# Side-chain changes in a minibinder against a GSKIP domain-containing protein

The target is a GSKIP domain-containing protein from the Brachycera, a group of flies, and the sequence used may represent a single domain of it. The binding site is largely helical, combining hydrophobic side chains near the C-terminus with a more acidic patch near the N-terminus.

Target sequence: MENNVNIHPQDEEIIDWRDEAIAIINDVKPHVSEVFISEKLESNNFHIFLNLRTLENRKCCVKVSGSGFQIAGEEYDTTDALTENPEDVFETPYALLTTISEGYVQSFASKLAERMNALA

Starting minibinder, 83 residues: SRRRYRRAFAAERGPDSPSFLEHLLNIVDELAPRRGELSLDEMEEEFMRRFYRAAERYGLSESVAELKARIAREHFAELRARQ

A model of the two together, with the target as the first chain:
């Protein structure tokens, strides 16, 4: 009787990490010098890597997974800084950027303040 | 670990959905025409209420939300000082 159970893609519990990465990139790119998906490092059902350059011109590679956001390397397309220490994982990209880039915080603040001047 | 990925909203938002900053700027644009009607205190109260709802919707952690809230409140204080 339930032969026609709703067919879900078997990947329903699998995050499409490229789609998630694109959303993350759009949220943060006004506040960094550049950010893009690493095409040299493997993405899969469990993680994706982002290359990021801060407004201070510091580069890093960020691992994005179900655990969160972790600095993987101090250069594009590198993973040599990855640790298994859970204290090195940020819950959000905002927490990571707030920690490593004063320019990120100031860019958000200045853009919001500029618009808020209309409230005076 | 208690640290978990805070979902970016790709799966629940269309391609034209605003970023967190854009969402806040839209709140400002909705309040600005009411300048003659509302005081800065009233505007701040309404903005901050909508701010916290947006922070929850966009998955900001409490610490990041409070940092960004402080930025907004400090600018309201600057606006008051100019009056």
């Amino acid at each position: 009787m339930e032969n026609n159970v709703n067919i879900h893609p078997q990947d329903e519990e699998i995050i499409d990490w490229r789609d998630e990465a694109i959303a993350i990139i759009n949220d943060v790119k006004p506040h960094v010098s550049e950010v893009f998906i690493s095409e040299k490092l493997e993405s899969n059902n469990f993680h994706i890597f982002l290359n990021l350059r801060t407004l201070e011109n510091r580069k890093c590679c960020v691992k994005v997974s179900g655990s969160g956001f972790q600095i993987a390397g101090e250069e594009y397309d590198t993973t040599d800084a990855l640790t298994e220490n859970p204290e090195d994982v940020f819950e959000t990209p905002y927490a990571l950027l707030t920690t490593i880039s004063e320019g990120y915080v100031q860019s958000f603040a200045s853009k919001l303040a500029e618009r808020m001047n209309a409230l005076a | 670990s208690r640290r978990r990925y805070r979902r970016a909203f790709a799966a629940e938002r269309g391609p034209d959905s605003p970023s967190f900053l854009e969402h806040l700027l839209n709140i400002v644009d909705e309040l600005a025409p009411r300048r003659g009607e509302l005081s800065l205190d009233e505007m701040e109260e309404e903005f901050m209420r909508r701010f916290y709802r947006a922070a929850e919707r966009y998955g900001l952690s409490e610490s990041v939300a409070e940092l960004k809230a402080r930025i907004a409140r400090e600018h309201f204080a600057e606006l008051r000082a100019r009056q």

In the starting model, the binder's three helices gather around target Phe108, Leu112, Met116 and Leu119, while its N-terminal loop reaches target Trp17 and Glu20. All structures and effects on binding are computed, and none has been tested by experiment. Each step compares one mutation with the baseline, the best design up to that point.

## 1. Position 75

With lysine in place of His75, in the binder's third helix, the design ranks about the same, and histidine stays. Both side chains rest against target Ala113 and Met116 and hydrogen-bond to Asn117. Lysine loses the hydrogen bond to the Ala113 backbone, a loss that new packing elsewhere may offset.

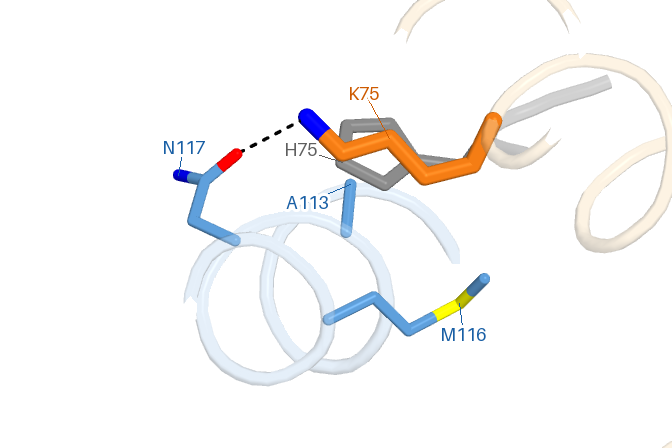
Lysine (orange) in place of binder His75 (gray), with target Ala113, Met116 and Asn117 in blue. Here and below, any dashes link polar atoms that lie close in one sampled model; the text follows the consensus of the predictions, so the two can differ.

## 2. Position 72

Methionine in place of Ala72, also in the third helix, is predicted to be harmful and is discarded. Alanine only grazes target Leu112 and Met116. Methionine packs against Leu112, but binder Val64, Lys68 and Ile71 lose their respective contacts with target Tyr94, Tyr104 and Ala109. The longer side chain may wedge the helix away.

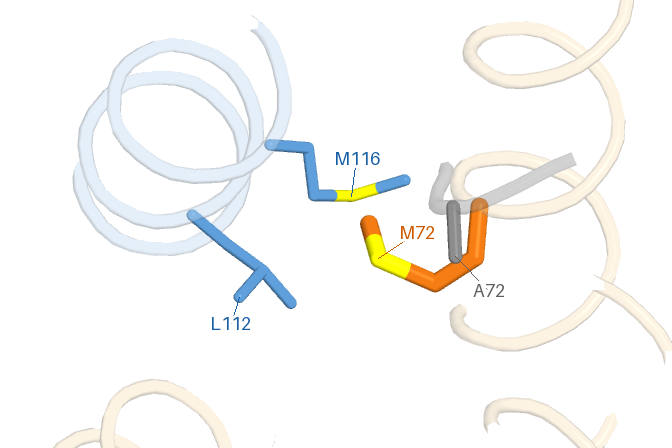
Methionine in place of Ala72, beside target Leu112 and Met116.

## 3. Position 6

Lysine in place of Arg6, in the binder's N-terminal loop, leaves the ranking about level and the baseline unchanged. Arginine has no stable contact, and lysine merely brushes target Glu20 and Glu91, so the mutation trades one loosely engaged positive charge for another.

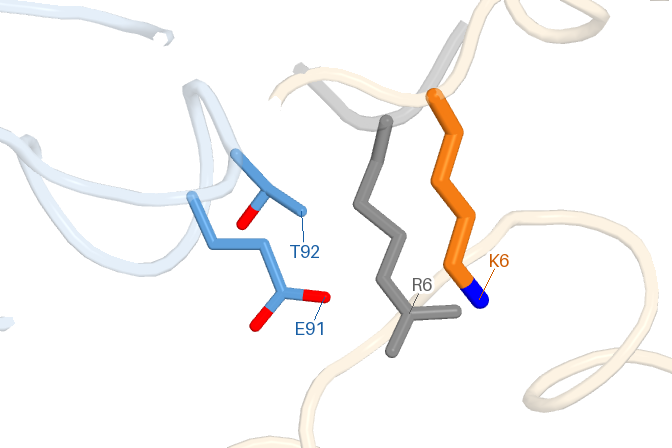
Lysine in place of Arg6, with target Glu91 and Thr92.

## 4. Position 4

In the same loop, lysine in place of Arg4 is predicted to be harmless but is not adopted. Arginine skims target Gly66, Ser67 and Glu91, and lysine only Gly66. Binder Tyr5 gains packing against target Glu20, without evident benefit.

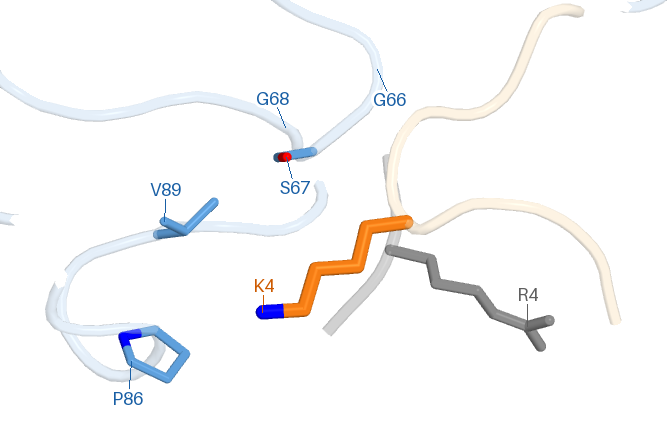
Lysine in place of Arg4, near target Gly66, Ser67, Gly68, Pro86 and Val89.

## 5. Position 67

Valine in place of Leu67, in the third helix, ranks alongside the baseline, which keeps leucine. Either residue makes only glancing contact with target Thr98. Hydrogen bonds from binder Arg35 to the target Ala120 backbone and from binder Lys68 to target Tyr104 disappear, suggesting that neither is essential.

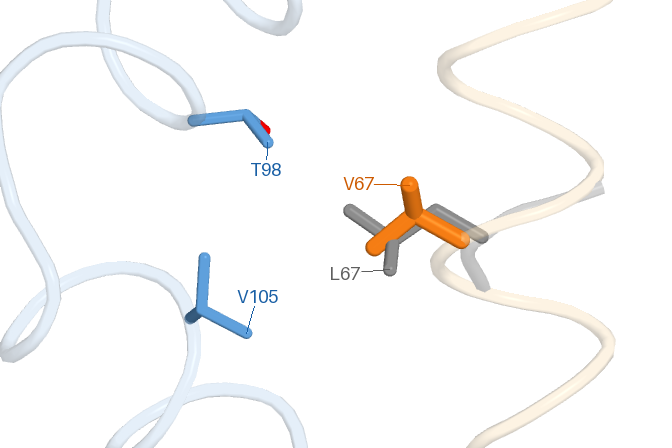
Valine in place of Leu67, with target Thr98 and Val105.

## 6. Position 79

Alanine in place of Leu79, late in the third helix, gives a far poorer predicted binder and is rejected. Leucine lightly touches target Met116, Asn117, Leu119 and Ala120, whereas alanine reaches only Ala120.

The effects spread: binder Leu40 shifts from target Leu119 to Ala120, and binder Phe47 comes against target Met116 and Leu119. Binder Lys68 and His75 also lose their hydrogen bonds to target Tyr104 and the Ala113 backbone, respectively. Despite its faint contacts, leucine may supply bulk that organizes the packing around the target's C-terminus.

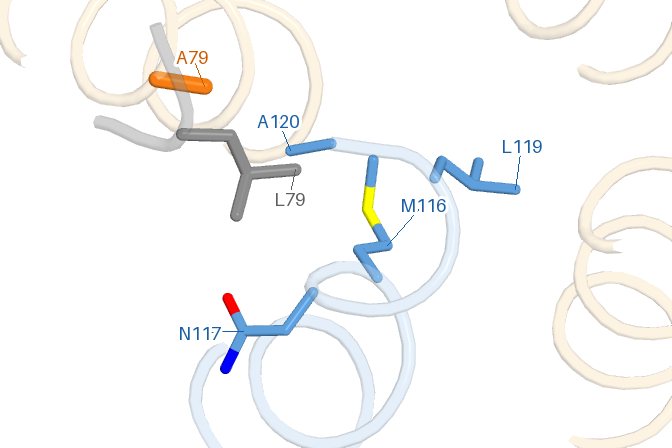
Alanine in place of Leu79, with target Met116, Asn117, Leu119 and Ala120.

## 7. Position 5

Arginine in place of Tyr5, in the N-terminal loop, ranks higher and enters the baseline. Tyrosine lies against target Trp17, Gly66 and Phe69, hydrogen-bonds to Glu20 and shares a backbone hydrogen bond with Gly66. Arginine makes no persistent contact, so the local interactions do not explain the gain. Releasing the tyrosine might let the loop settle differently.

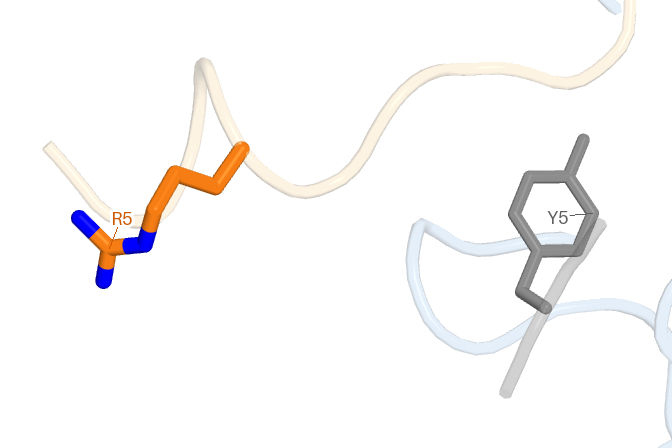
Arginine in place of Tyr5, with the old binder laid onto the new pose and no target residue near enough to draw.

## 8. Position 23

Valine in place of His23, in the first helix, is predicted to be helpful and joins Arg5 in the baseline. Neither residue steadily engages the target. An indirect effect on the binder's own structure is possible, but the contacts offer no explanation.

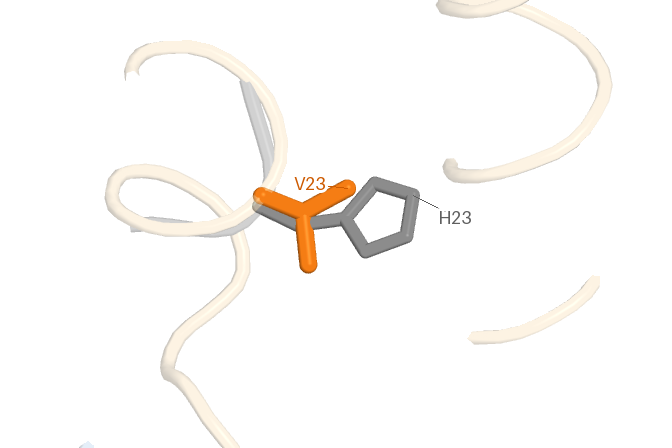
Valine in place of His23, with no target residue close enough to show.

## 9. Position 22

The ranking hardly moves with glutamine in place of Glu22, and glutamate remains. Neither forms a lasting contact from this first-helix position, which may be why removing the negative charge matters so little.

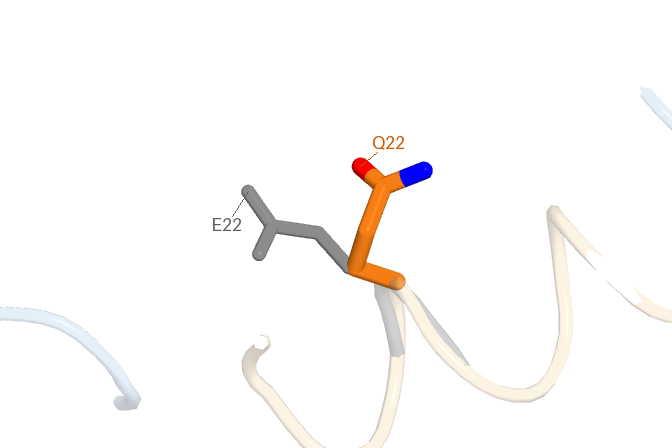
Glutamine in place of Glu22, with no target residue within drawing range.

## 10. Position 68

Phenylalanine in place of Lys68, in the third helix, yields a better predicted binder and is carried forward. By this step, lysine packs only against target Phe108. Phenylalanine keeps that contact and adds Thr98. Binder Leu67 also settles against target Thr98, and binder Phe20 and Tyr58 against target Tyr94, although binder Phe9 leaves target Thr92. An aromatic ring plausibly suits this largely nonpolar surface better than a flexible, charged chain.

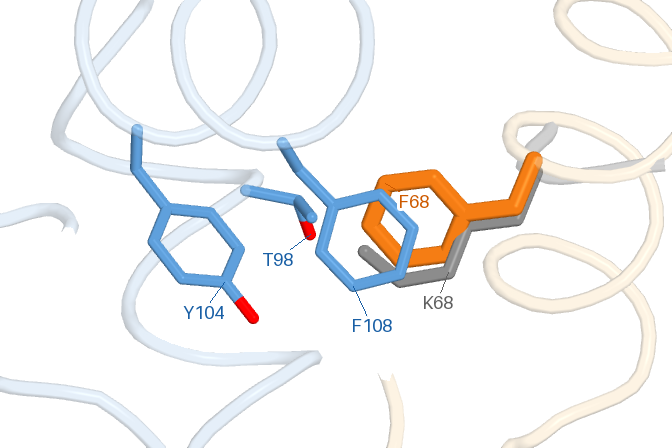
Phenylalanine in place of Lys68, among target Thr98, Tyr104 and Phe108.

## 11. Position 9

Leucine in place of Phe9, in the N-terminal loop, ranks about equally and is not retained. Phenylalanine contacts target Ala23, Ile24, Asp27, Pro93 and Tyr94, and its backbone hydrogen-bonds to Glu20. The smaller leucine just grazes Glu20 and Ile24, and binder Ala10 also loses its backbone bond to Glu20. A new hydrogen bond from binder Arg13 to target Tyr94 may partly compensate.

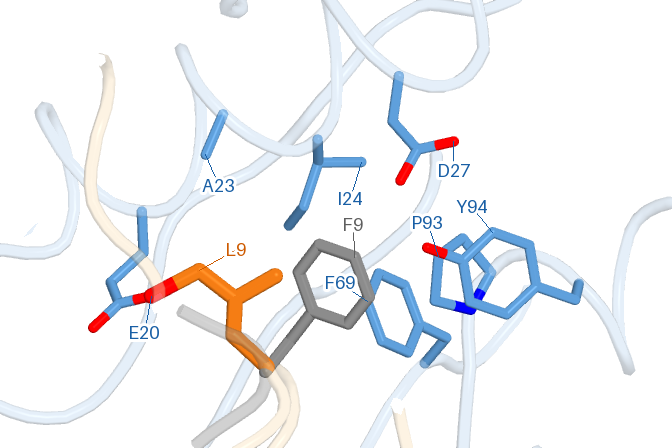
Leucine in place of Phe9, with target residues including Glu20, Ile24, Pro93 and Tyr94.

## 12. Position 9

Tryptophan in place of Phe9 is predicted to be neutral, so phenylalanine stays. The larger ring preserves packing with target Ile24, Asp27, Pro93 and Tyr94 and reaches Phe69 and Thr92, but gives up Ala23 and the backbone bond to Glu20. The position appears to tolerate hydrophobic side chains of quite different sizes.

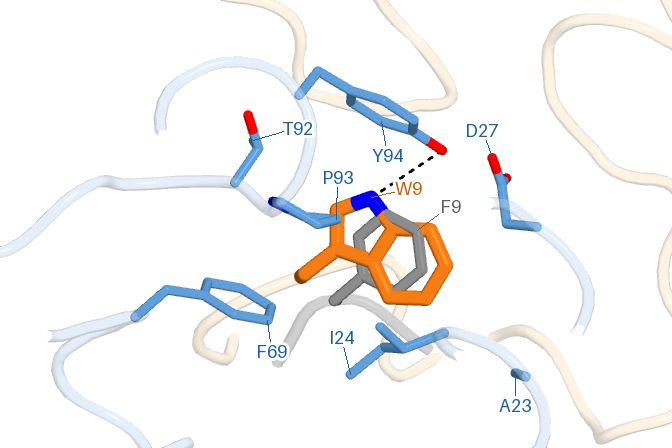
Tryptophan in place of Phe9, with target residues including Ile24, Phe69, Thr92 and Tyr94.

## 13. Position 76

With leucine in place of Phe76, in the third helix, the design ranks much as before, and the baseline stands. Leucine holds on to target Met116 but loses Leu119. Binder Phe47 and Ala72 now meet Met116, and binder Arg35 hydrogen-bonds to the target Ala120 backbone, perhaps making up for the missing ring.

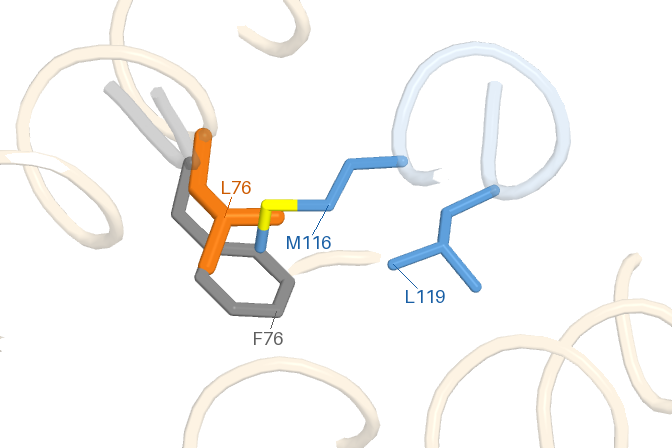
Leucine in place of Phe76, beside target Met116 and Leu119.

## 14. Position 58

Arginine in place of Tyr58, in the second helix, makes no clear difference to the ranking and is set aside. Tyrosine rests against target Tyr94, whereas arginine hydrogen-bonds to it and forms a salt bridge with target Asp27. Polar pairing and aromatic packing seem to serve comparably here.

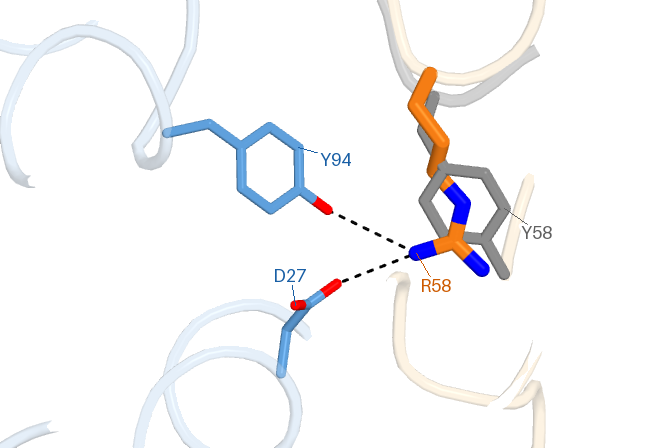
Arginine in place of Tyr58, with target Asp27 and Tyr94.

## 15. Position 13

Asparagine in place of Arg13, a binder loop residue, is predicted to be harmless, though it brings no gain and is not kept. Neither side chain holds a steady target contact in this design, so length and charge appear to matter little.

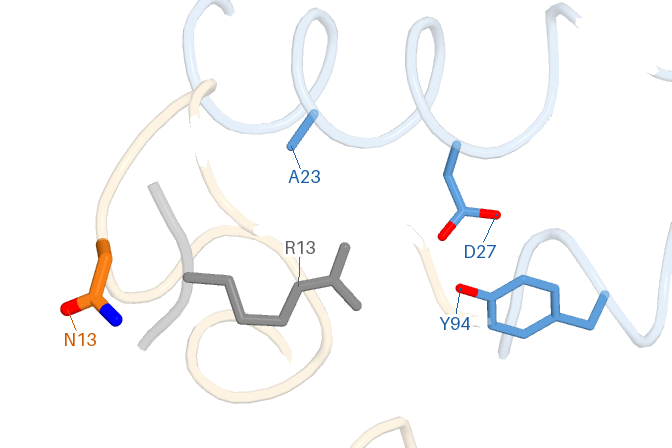
Asparagine in place of Arg13, near target Ala23, Asp27 and Tyr94.

## 16. Position 5

Lysine in place of Arg5 ranks roughly level with the baseline, and arginine remains. Neither engages the target persistently. Their equivalence suggests that the earlier gain reflects removing tyrosine or adding positive charge, rather than anything unique to arginine.

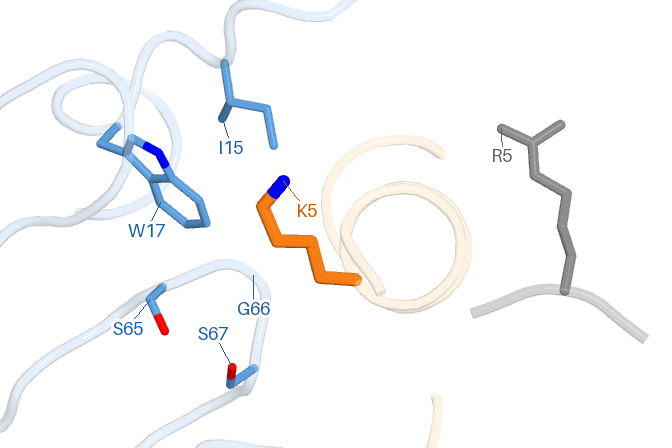
Lysine in place of Arg5, with the old binder laid onto the new pose near target Ile15, Trp17, Ser65, Gly66 and Ser67.

## The resulting design

The best design carries arginine in place of Tyr5, valine in place of His23 and phenylalanine in place of Lys68. It ranks far higher than the start, and its interface is predicted with confidence.

Final sequence: SRRRRRRAFAAERGPDSPSFLEVLLNIVDELAPRRGELSLDEMEEEFMRRFYRAAERYGLSESVAELFARIAREHFAELRARQ

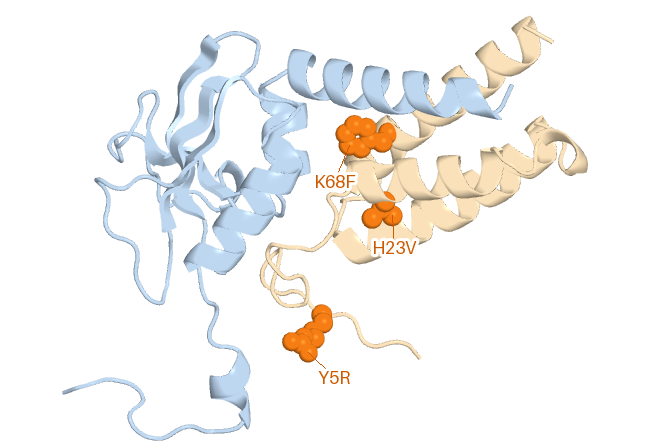
The final complex, with the target pale blue, the binder pale orange and the mutated side chains as orange spheres.

## What the predictions favor

The modeled interface rests on hydrophobic side chains. Binder Phe20, Leu21, Leu24 and Leu25 cover target Phe108 and Leu112, while binder Val28, Leu40, Met43, Phe76 and Leu79 surround target Met116 and Leu119. Binder Val64, Leu67, Phe68 and Ile71 follow the target from Tyr94 to Ala109. Among the polar contacts, binder Asp29 pairs with target Arg115, and binder His75 and Arg82 hydrogen-bond to target Asn117. Many of these positions are never varied, so their roles are inferred from structure alone.

Among the binder positions tested, the predictions favor an aromatic ring over lysine at 68, a small residue at 72 and leucine's bulk at 79. They also prefer a basic residue to tyrosine at 5 and valine to histidine at 23, for reasons the contacts leave open. Positions 9, 67 and 76 accept alternative hydrophobic residues, 75 accepts histidine or lysine, and 58 accepts tyrosine or arginine. The changes they warn against are crowding position 72 and, above all, trimming position 79 to alanine.